User: Which surface of protein E6 from human papillomavirus 69 does this 67-residue minibinder cover?

Target: MFQDPRERPRTIHELCEALNTPLQSLQVQCVYCKKTLEWADVYNFAICDLRIVYRNDSAYGACKKCIIFYSKIIEYRRYTSSVYGATLEARPKRSLCNLLIRCHRCQIPLGPEEKQRIVDEKRRFHEIAGYWKGLCTNCWRPRREATETQV

Starting binder: MKKEKKKIRKKILKELRKNPKDLKEFAKLFKKLEKDEVVLEDGSIFTEEDREEVLESIREIKRILNI

Modelled complex:
């Protein structure tokens, strides 16, 4: 479908634009398990702001279950260090709000409030595969089961 | 660092042990891709770096968990 690598959409929103389809109607498969993403997984992939993966000119995303599994494997293999937020800000003297930090379990980008909560609770950020990571609120603390998807 | 890495690995192994069906399912998916992708000339459905990292780690974890 997208045979020219230079013209390939990079994000799920760019893919929707190229296909002239709303996000709610997008049909894309998980690169790992090959199952077609249900709406909840399409939404999760979009909020994770992850790059579309291409195989044989076909566009793939990833379902939440596979993202979490993959993230655990990468943490297992590529963890190198942990630091407190003050250390990150001292070097190169940059505010935490200006650093892209993803959750190492679900890959969602952390908001400023989530980053500050890690600092306030005296937890650390982790260096994994050359990137700084920290658990998002949902992955850090248990929440009520039946309403986990409502925001 | 070395001590903290061991703690993180133990935590991940404990989580994976709780759901052995999920680990076995993913191992089947990745092993099938390894077999198909390694011997096929037309390339990978998956980036080579991602595939290789996941396959190596899954093999190590299966050995440790004896599954």
């Amino acid at each position: 479908m997208f045979q020219d690598p230079r013209e390939r959409p990079r994000t799920i929103h760019e893919l929707c634009e190229a296909l002239n389809t709303p996000l709610q109607s997008l049909q894309v498969q998980c690169v790992y398990c090959k199952k077609t993403l249900e709406w909840a997984d399409v939404y999760n992939f979009a909020i994770c702001d992850l790059r579309i993966v291409y195989r044989n000119d076909s566009a793939y995303g990833a379902c939440k279950k596979c993202i979490i599994f993959y993230s655990k494997i990468i943490e297992y293999r590529r963890y190198t260090s942990s630091v407190y937020g003050a250390t990150l800000e001292a070097r190169p003297k940059r505010s935490l709000c200006n650093l892209l930090i993803r959750c190492h379990r679900c890959q969602i980008p952390l908001g400023p409030e989530e980053k500050q909560r890690i600092v306030d609770e005296k937890r650390r950020f982790h260096e994994i595969a050359g990137y700084w990571k920290g658990l998002c609120t949902n992955c850090w603390r248990p929440r009520r089961e039946a309403t986990e998807t409502q925001v | 660092m070395k001590k903290e890495k061991k703690k993180i690995r133990k935590k991940i192994l404990k989580e994976l042990r709780k759901n052995p069906k999920d680990l076995k399912e993913f191992a089947k998916l990745f092993k099938k891709l390894e077999k198909d992708e390694v011997v096929l000339e037309d390339g990978s459905i998956f980036t080579e770096e991602d595939r290789e990292e996941v396959l190596e780690s899954i093999r190590e974890i299966k050995r440790i968990l004896n599954i």

Advisor: It covers a largely helical patch with exposed aromatic rings, the target's Phe69, Tyr76 and Tyr79, and reaches the target loop carrying Tyr32. Lysines and arginines border the patch. Every structure and binding outcome here is computed by a predictive model, not measured.

User: What does p.Asp22Pro do in the binder's second helix?

Advisor: Predicted binding is about the same. Aspartate's salt bridge to target Lys65 goes, and proline only grazes target Phe69. Binder Glu25 pairs with that lysine instead, which may compensate. The starting design remains the running best.

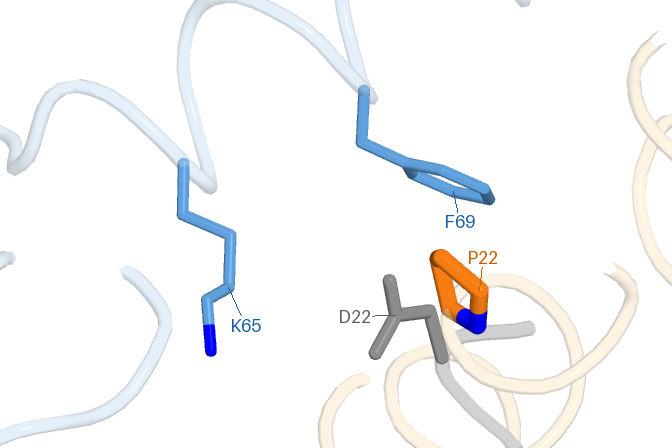
The p.Asp22Pro site with target Lys65 and Phe69, showing the old side chain in gray, the new one in orange and target residues in blue. Here and below, any dashes link polar atoms that lie close in one sampled model; the text follows the consensus of the predictions, so the two can differ.

User: And p.Phe46Leu, in the binder's loop?

Advisor: It leaves predicted binding essentially unchanged and is not kept. Leucine loses the ring's contact with target Tyr32, but the binder shifts and its Phe26 meets that tyrosine.

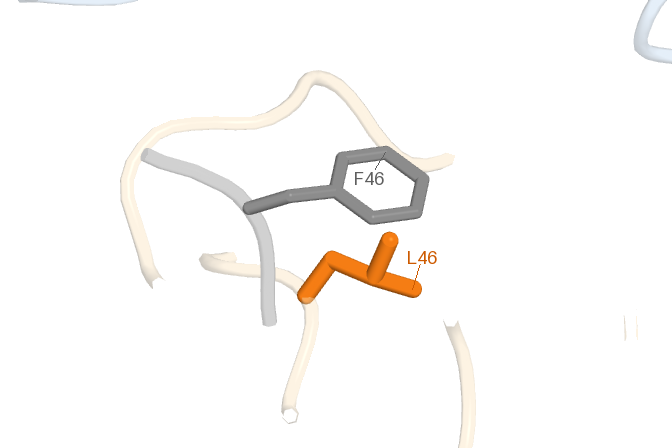
The p.Phe46Leu site, with the old binder overlaid on the new pose.

User: What about p.Val54Met + p.Glu60Leu in the third helix?

Advisor: This variant is predicted to bind more weakly and is dropped. Methionine lies against target Tyr70, Ile73 and Ile74, a surface valine hardly reaches, but leucine gives up glutamate's hydrogen bond and packing with target Tyr76, and the pose moves. Neither mutation can be blamed alone.

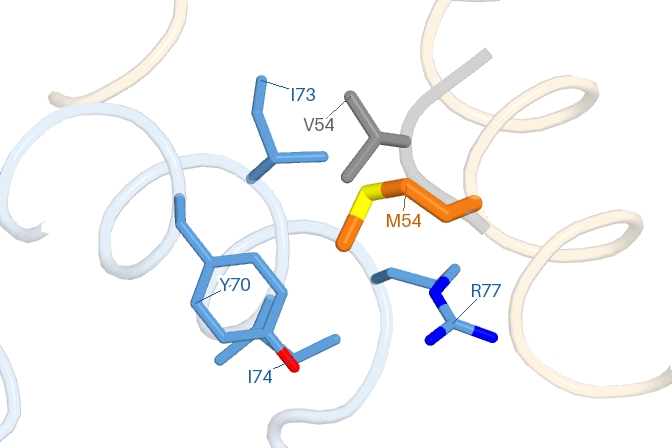
The p.Val54Met site with target Tyr70, Ile73, Ile74 and Arg77.

User: How does p.Asp22Ala + p.Leu23Phe + p.Val39Leu fare?

Advisor: It is predicted to bind more tightly and becomes the running best. In a shifted pose, alanine trades the salt bridge to target Lys65 for contact with Phe69, while phenylalanine keeps target Phe69 and adds Ile73. In the loop, where valine has no stable partner, binder Leu39 nestles against target Phe45, Leu50 and Val53, and its backbone hydrogen-bonds to target Tyr32. Together they probably bury more nonpolar surface.

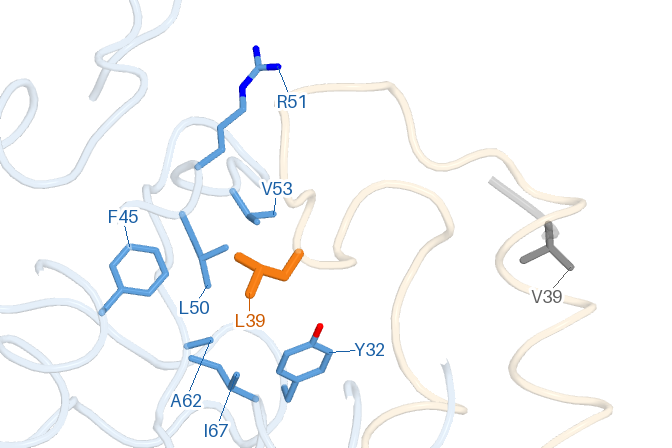
The p.Val39Leu site, old binder overlaid on the new pose, with target residues including Tyr32, Phe45, Leu50 and Val53.

User: What happens with p.Asp36Tyr + p.Ile61Phe?

Advisor: The pair is predicted to bind far more weakly and is discarded. Beforehand, the binder's loop Asp36 skims target Val53, and its third-helix Ile61 rests on target Tyr76. Afterwards the binder cannot be placed reliably, so contacts cannot explain the loss.

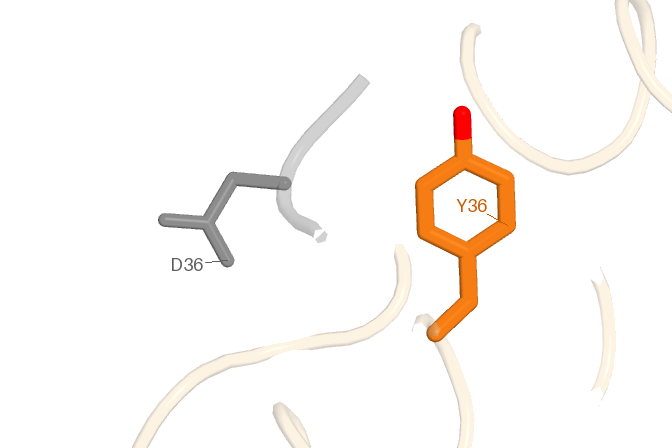
The p.Asp36Tyr site, with the old binder superimposed on the new pose.

User: And p.Leu29Asn, in the second helix?

Advisor: This one is predicted to bind slightly more tightly and is carried forward. Leucine touches target Tyr32 and Cys33; asparagine stays against Tyr32 and hydrogen-bonds to its backbone. An amide may suit this loop's accessible backbone, although the bond does not persist in every variant.

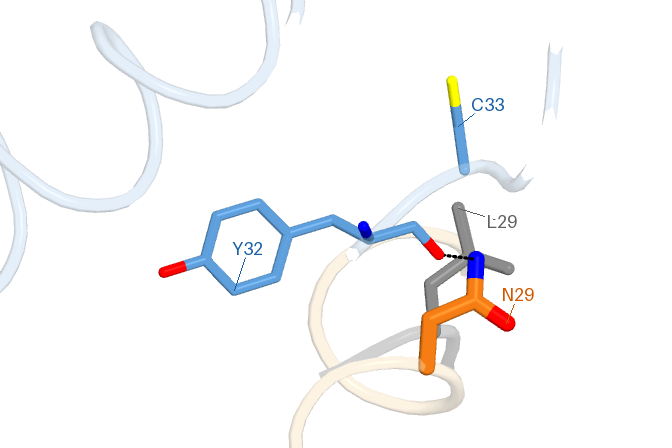
The p.Leu29Asn site with target Tyr32 and Cys33.

User: What does p.Phe46Trp do?

Advisor: Predicted binding holds level, so phenylalanine stays. The larger ring settles against target Tyr70 and Ile74, where the old one only brushes Tyr70. Binder Val38 loses its own contact with that tyrosine, so the loop may simply be exchanging contacts.

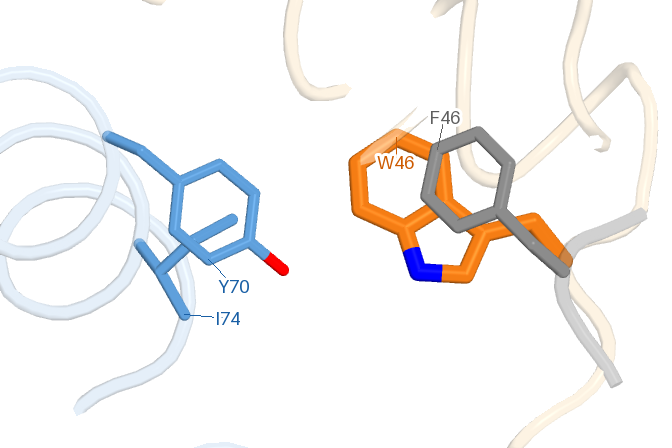
The p.Phe46Trp site with target Tyr70 and Ile74.

User: How about p.Lys32Gln + p.Glu41Trp + p.Glu60Val?

Advisor: The variant is predicted to bind about as tightly, and the running best stands. Binder position 32, in the second helix, goes from grazing target Arg55 to bonding with it through the backbone. In the loop, tryptophan replaces salt bridges to target Arg102 and Lys133 with packing against Leu50, Tyr70, Arg102 and Gln107, plus hydrogen bonds, while binder Asp42 takes over those bridges. Valine loses the hydrogen bond to target Tyr76. Gains and losses may cancel.

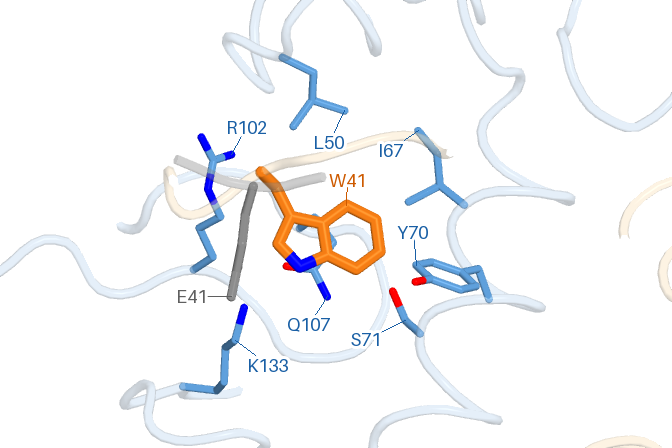
The p.Glu41Trp site with target residues including Leu50, Tyr70, Arg102, Gln107 and Lys133.

User: And p.Ala22Pro?

Advisor: Little changes in predicted binding, and alanine stays. Either residue sits against target Phe69, which suggests a tolerant position.

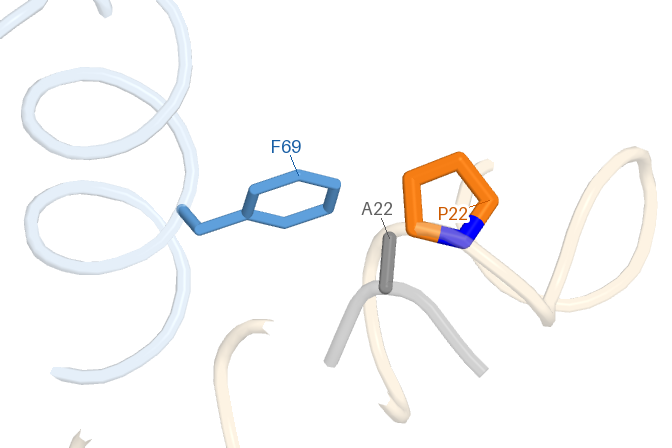
The p.Ala22Pro site with target Phe69.

User: What comes of p.Leu39Ser?

Advisor: Binding is predicted to stay much the same, so leucine remains. Serine gives up packing against target Tyr32, Phe45, Val53 and Ala62 but hydrogen-bonds to Tyr32 and Tyr70. Polar bonds apparently can stand in for nonpolar contact here.

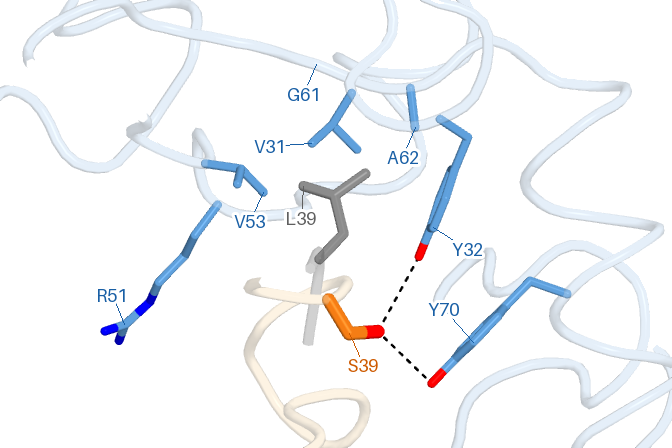
The p.Leu39Ser site with target residues including Tyr32, Val53, Ala62 and Tyr70.

User: What about p.Phe23Leu?

Advisor: The reversion is predicted to bind more weakly, so phenylalanine is retained. Leucine keeps target Phe69 but misses Ile73, the pose moves, and binder Phe26 loses that isoleucine too. This isolates one of the earlier combined mutations and suggests the larger ring helps by spanning the hydrophobic patch.

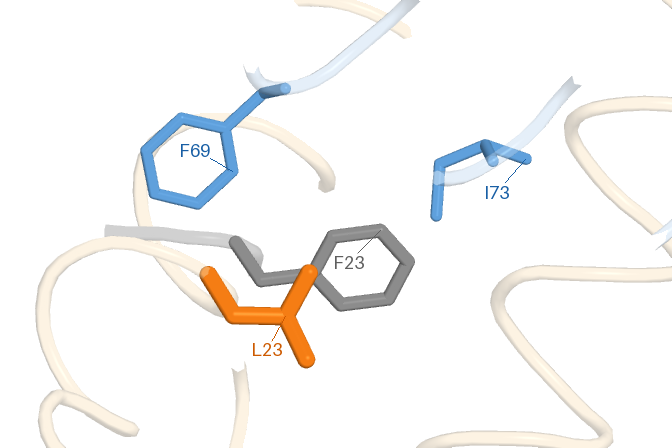
The p.Phe23Leu site with target Phe69 and Ile73.

User: How does p.Glu4Ser + p.Glu37Asp + p.Leu39Lys compare?

Advisor: Its predicted binding is similar, and it is not adopted. In the first helix, serine loses the salt bridge to target Arg124 but adds a hydrogen bond to Tyr79. In the loop, aspartate lets go of target Arg55, and lysine leaves leucine's hydrophobic site, merely brushing target Tyr54. The binder repositions and its Asp36 pairs with target Lys34, but the contacts do not fully explain this tolerance.

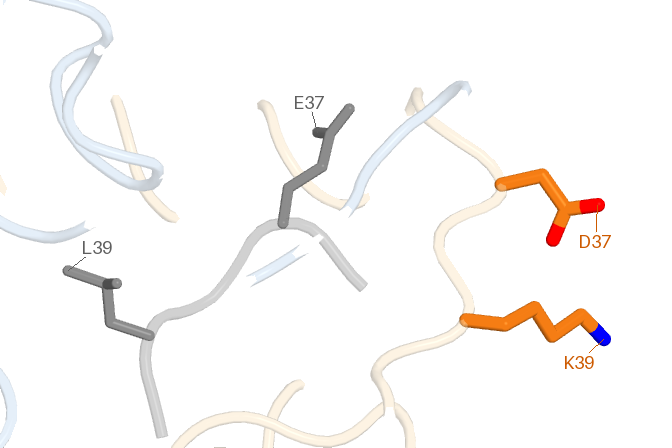
The p.Leu39Lys and p.Glu37Asp sites, with the old binder overlaid on the new pose.

User: And p.Ile8Val + p.Glu37Asp?

Advisor: Together they are predicted to bind slightly more tightly, giving a new running best. The shorter side chains keep their partners: target Glu75 and Tyr79 for the first-helix valine, and a salt bridge to target Arg55 for aspartate. Binder Glu34 now also pairs with that arginine, and the backbone of binder Gly43 bonds to target Arg51, though hydrogen bonds to target Tyr32 disappear. Neither mutation earns the credit alone.

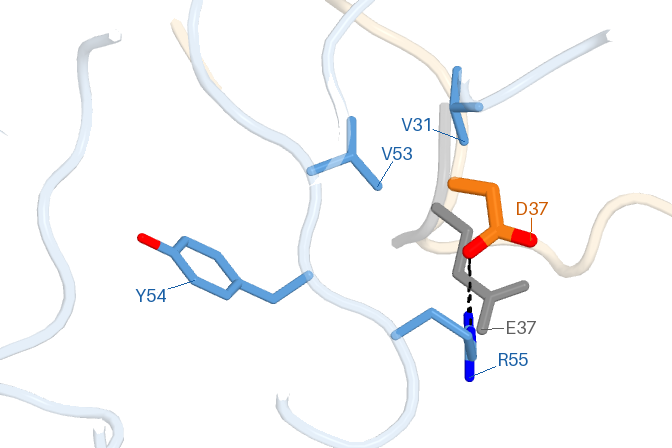
The p.Glu37Asp site with target Val31, Val53, Tyr54 and Arg55.

User: What does p.Glu15Ala do in the first helix?

Advisor: With alanine, the binder is predicted to bind more weakly, so glutamate stays. Salt bridges to target Lys72 and Arg105 give way to glancing contact with Lys72 and Val151. That basic patch probably favors a negative partner.

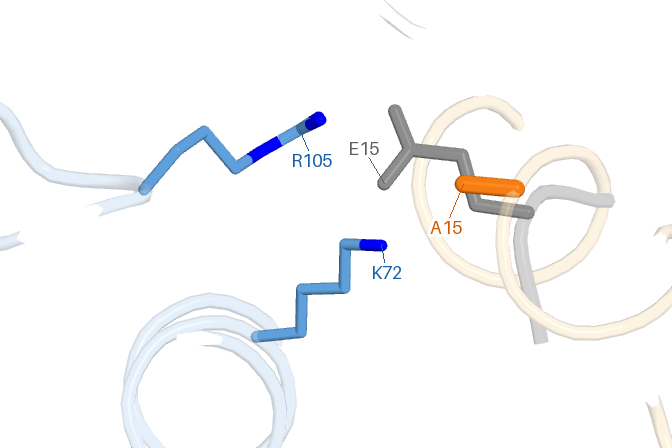
The p.Glu15Ala site with target Lys72 and Arg105.

User: Which design is best overall?

Advisor: The one carrying p.Ile8Val + p.Asp22Ala + p.Leu23Phe + p.Leu29Asn + p.Glu37Asp + p.Val39Leu. It is predicted to bind far more tightly than the start, with a confidently modelled interface.

Final binder: MKKEKKKVRKKILKELRKNPKAFKEFAKNFKKLEKDDVLLEDGSIFTEEDREEVLESIREIKRILNI

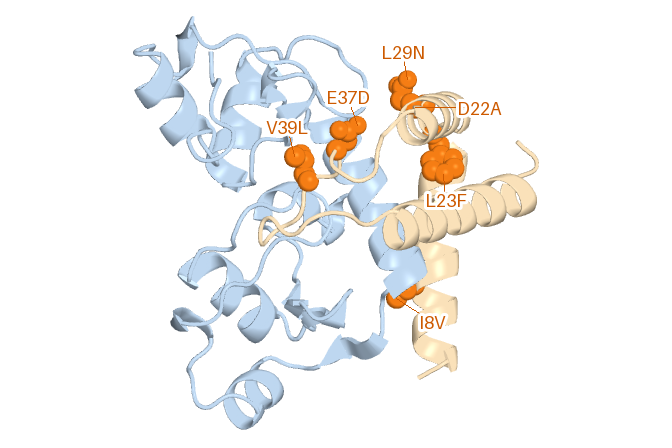
The whole final complex, target in pale blue and binder in pale orange, with side chains that differ from the start as orange spheres.

User: What does this target want from a binder?

Advisor: The predictions favor a hydrophobic center with acidic edges. The clearest evidence supports an aromatic ring at binder position 23, spanning target Phe69 and Ile73, and an acid at 15, facing target Lys72 and Arg105. Asparagine at binder position 29 is slightly favored.

On contact evidence alone, binder Phe26 and Phe30 cover target Tyr32 and Tyr70; binder Ile12, Leu13, Glu60 and Ile61 surround target Tyr76; and acids at binder positions 4, 34, 37, 41 and 53 meet the basic rim. Binder positions 22, 39 and 46 tolerate the alternatives tried.

The predictions argue against leucine at binder position 23, alanine at 15, methionine at 54 combined with leucine at 60, and especially tyrosine at 36 combined with phenylalanine at 61.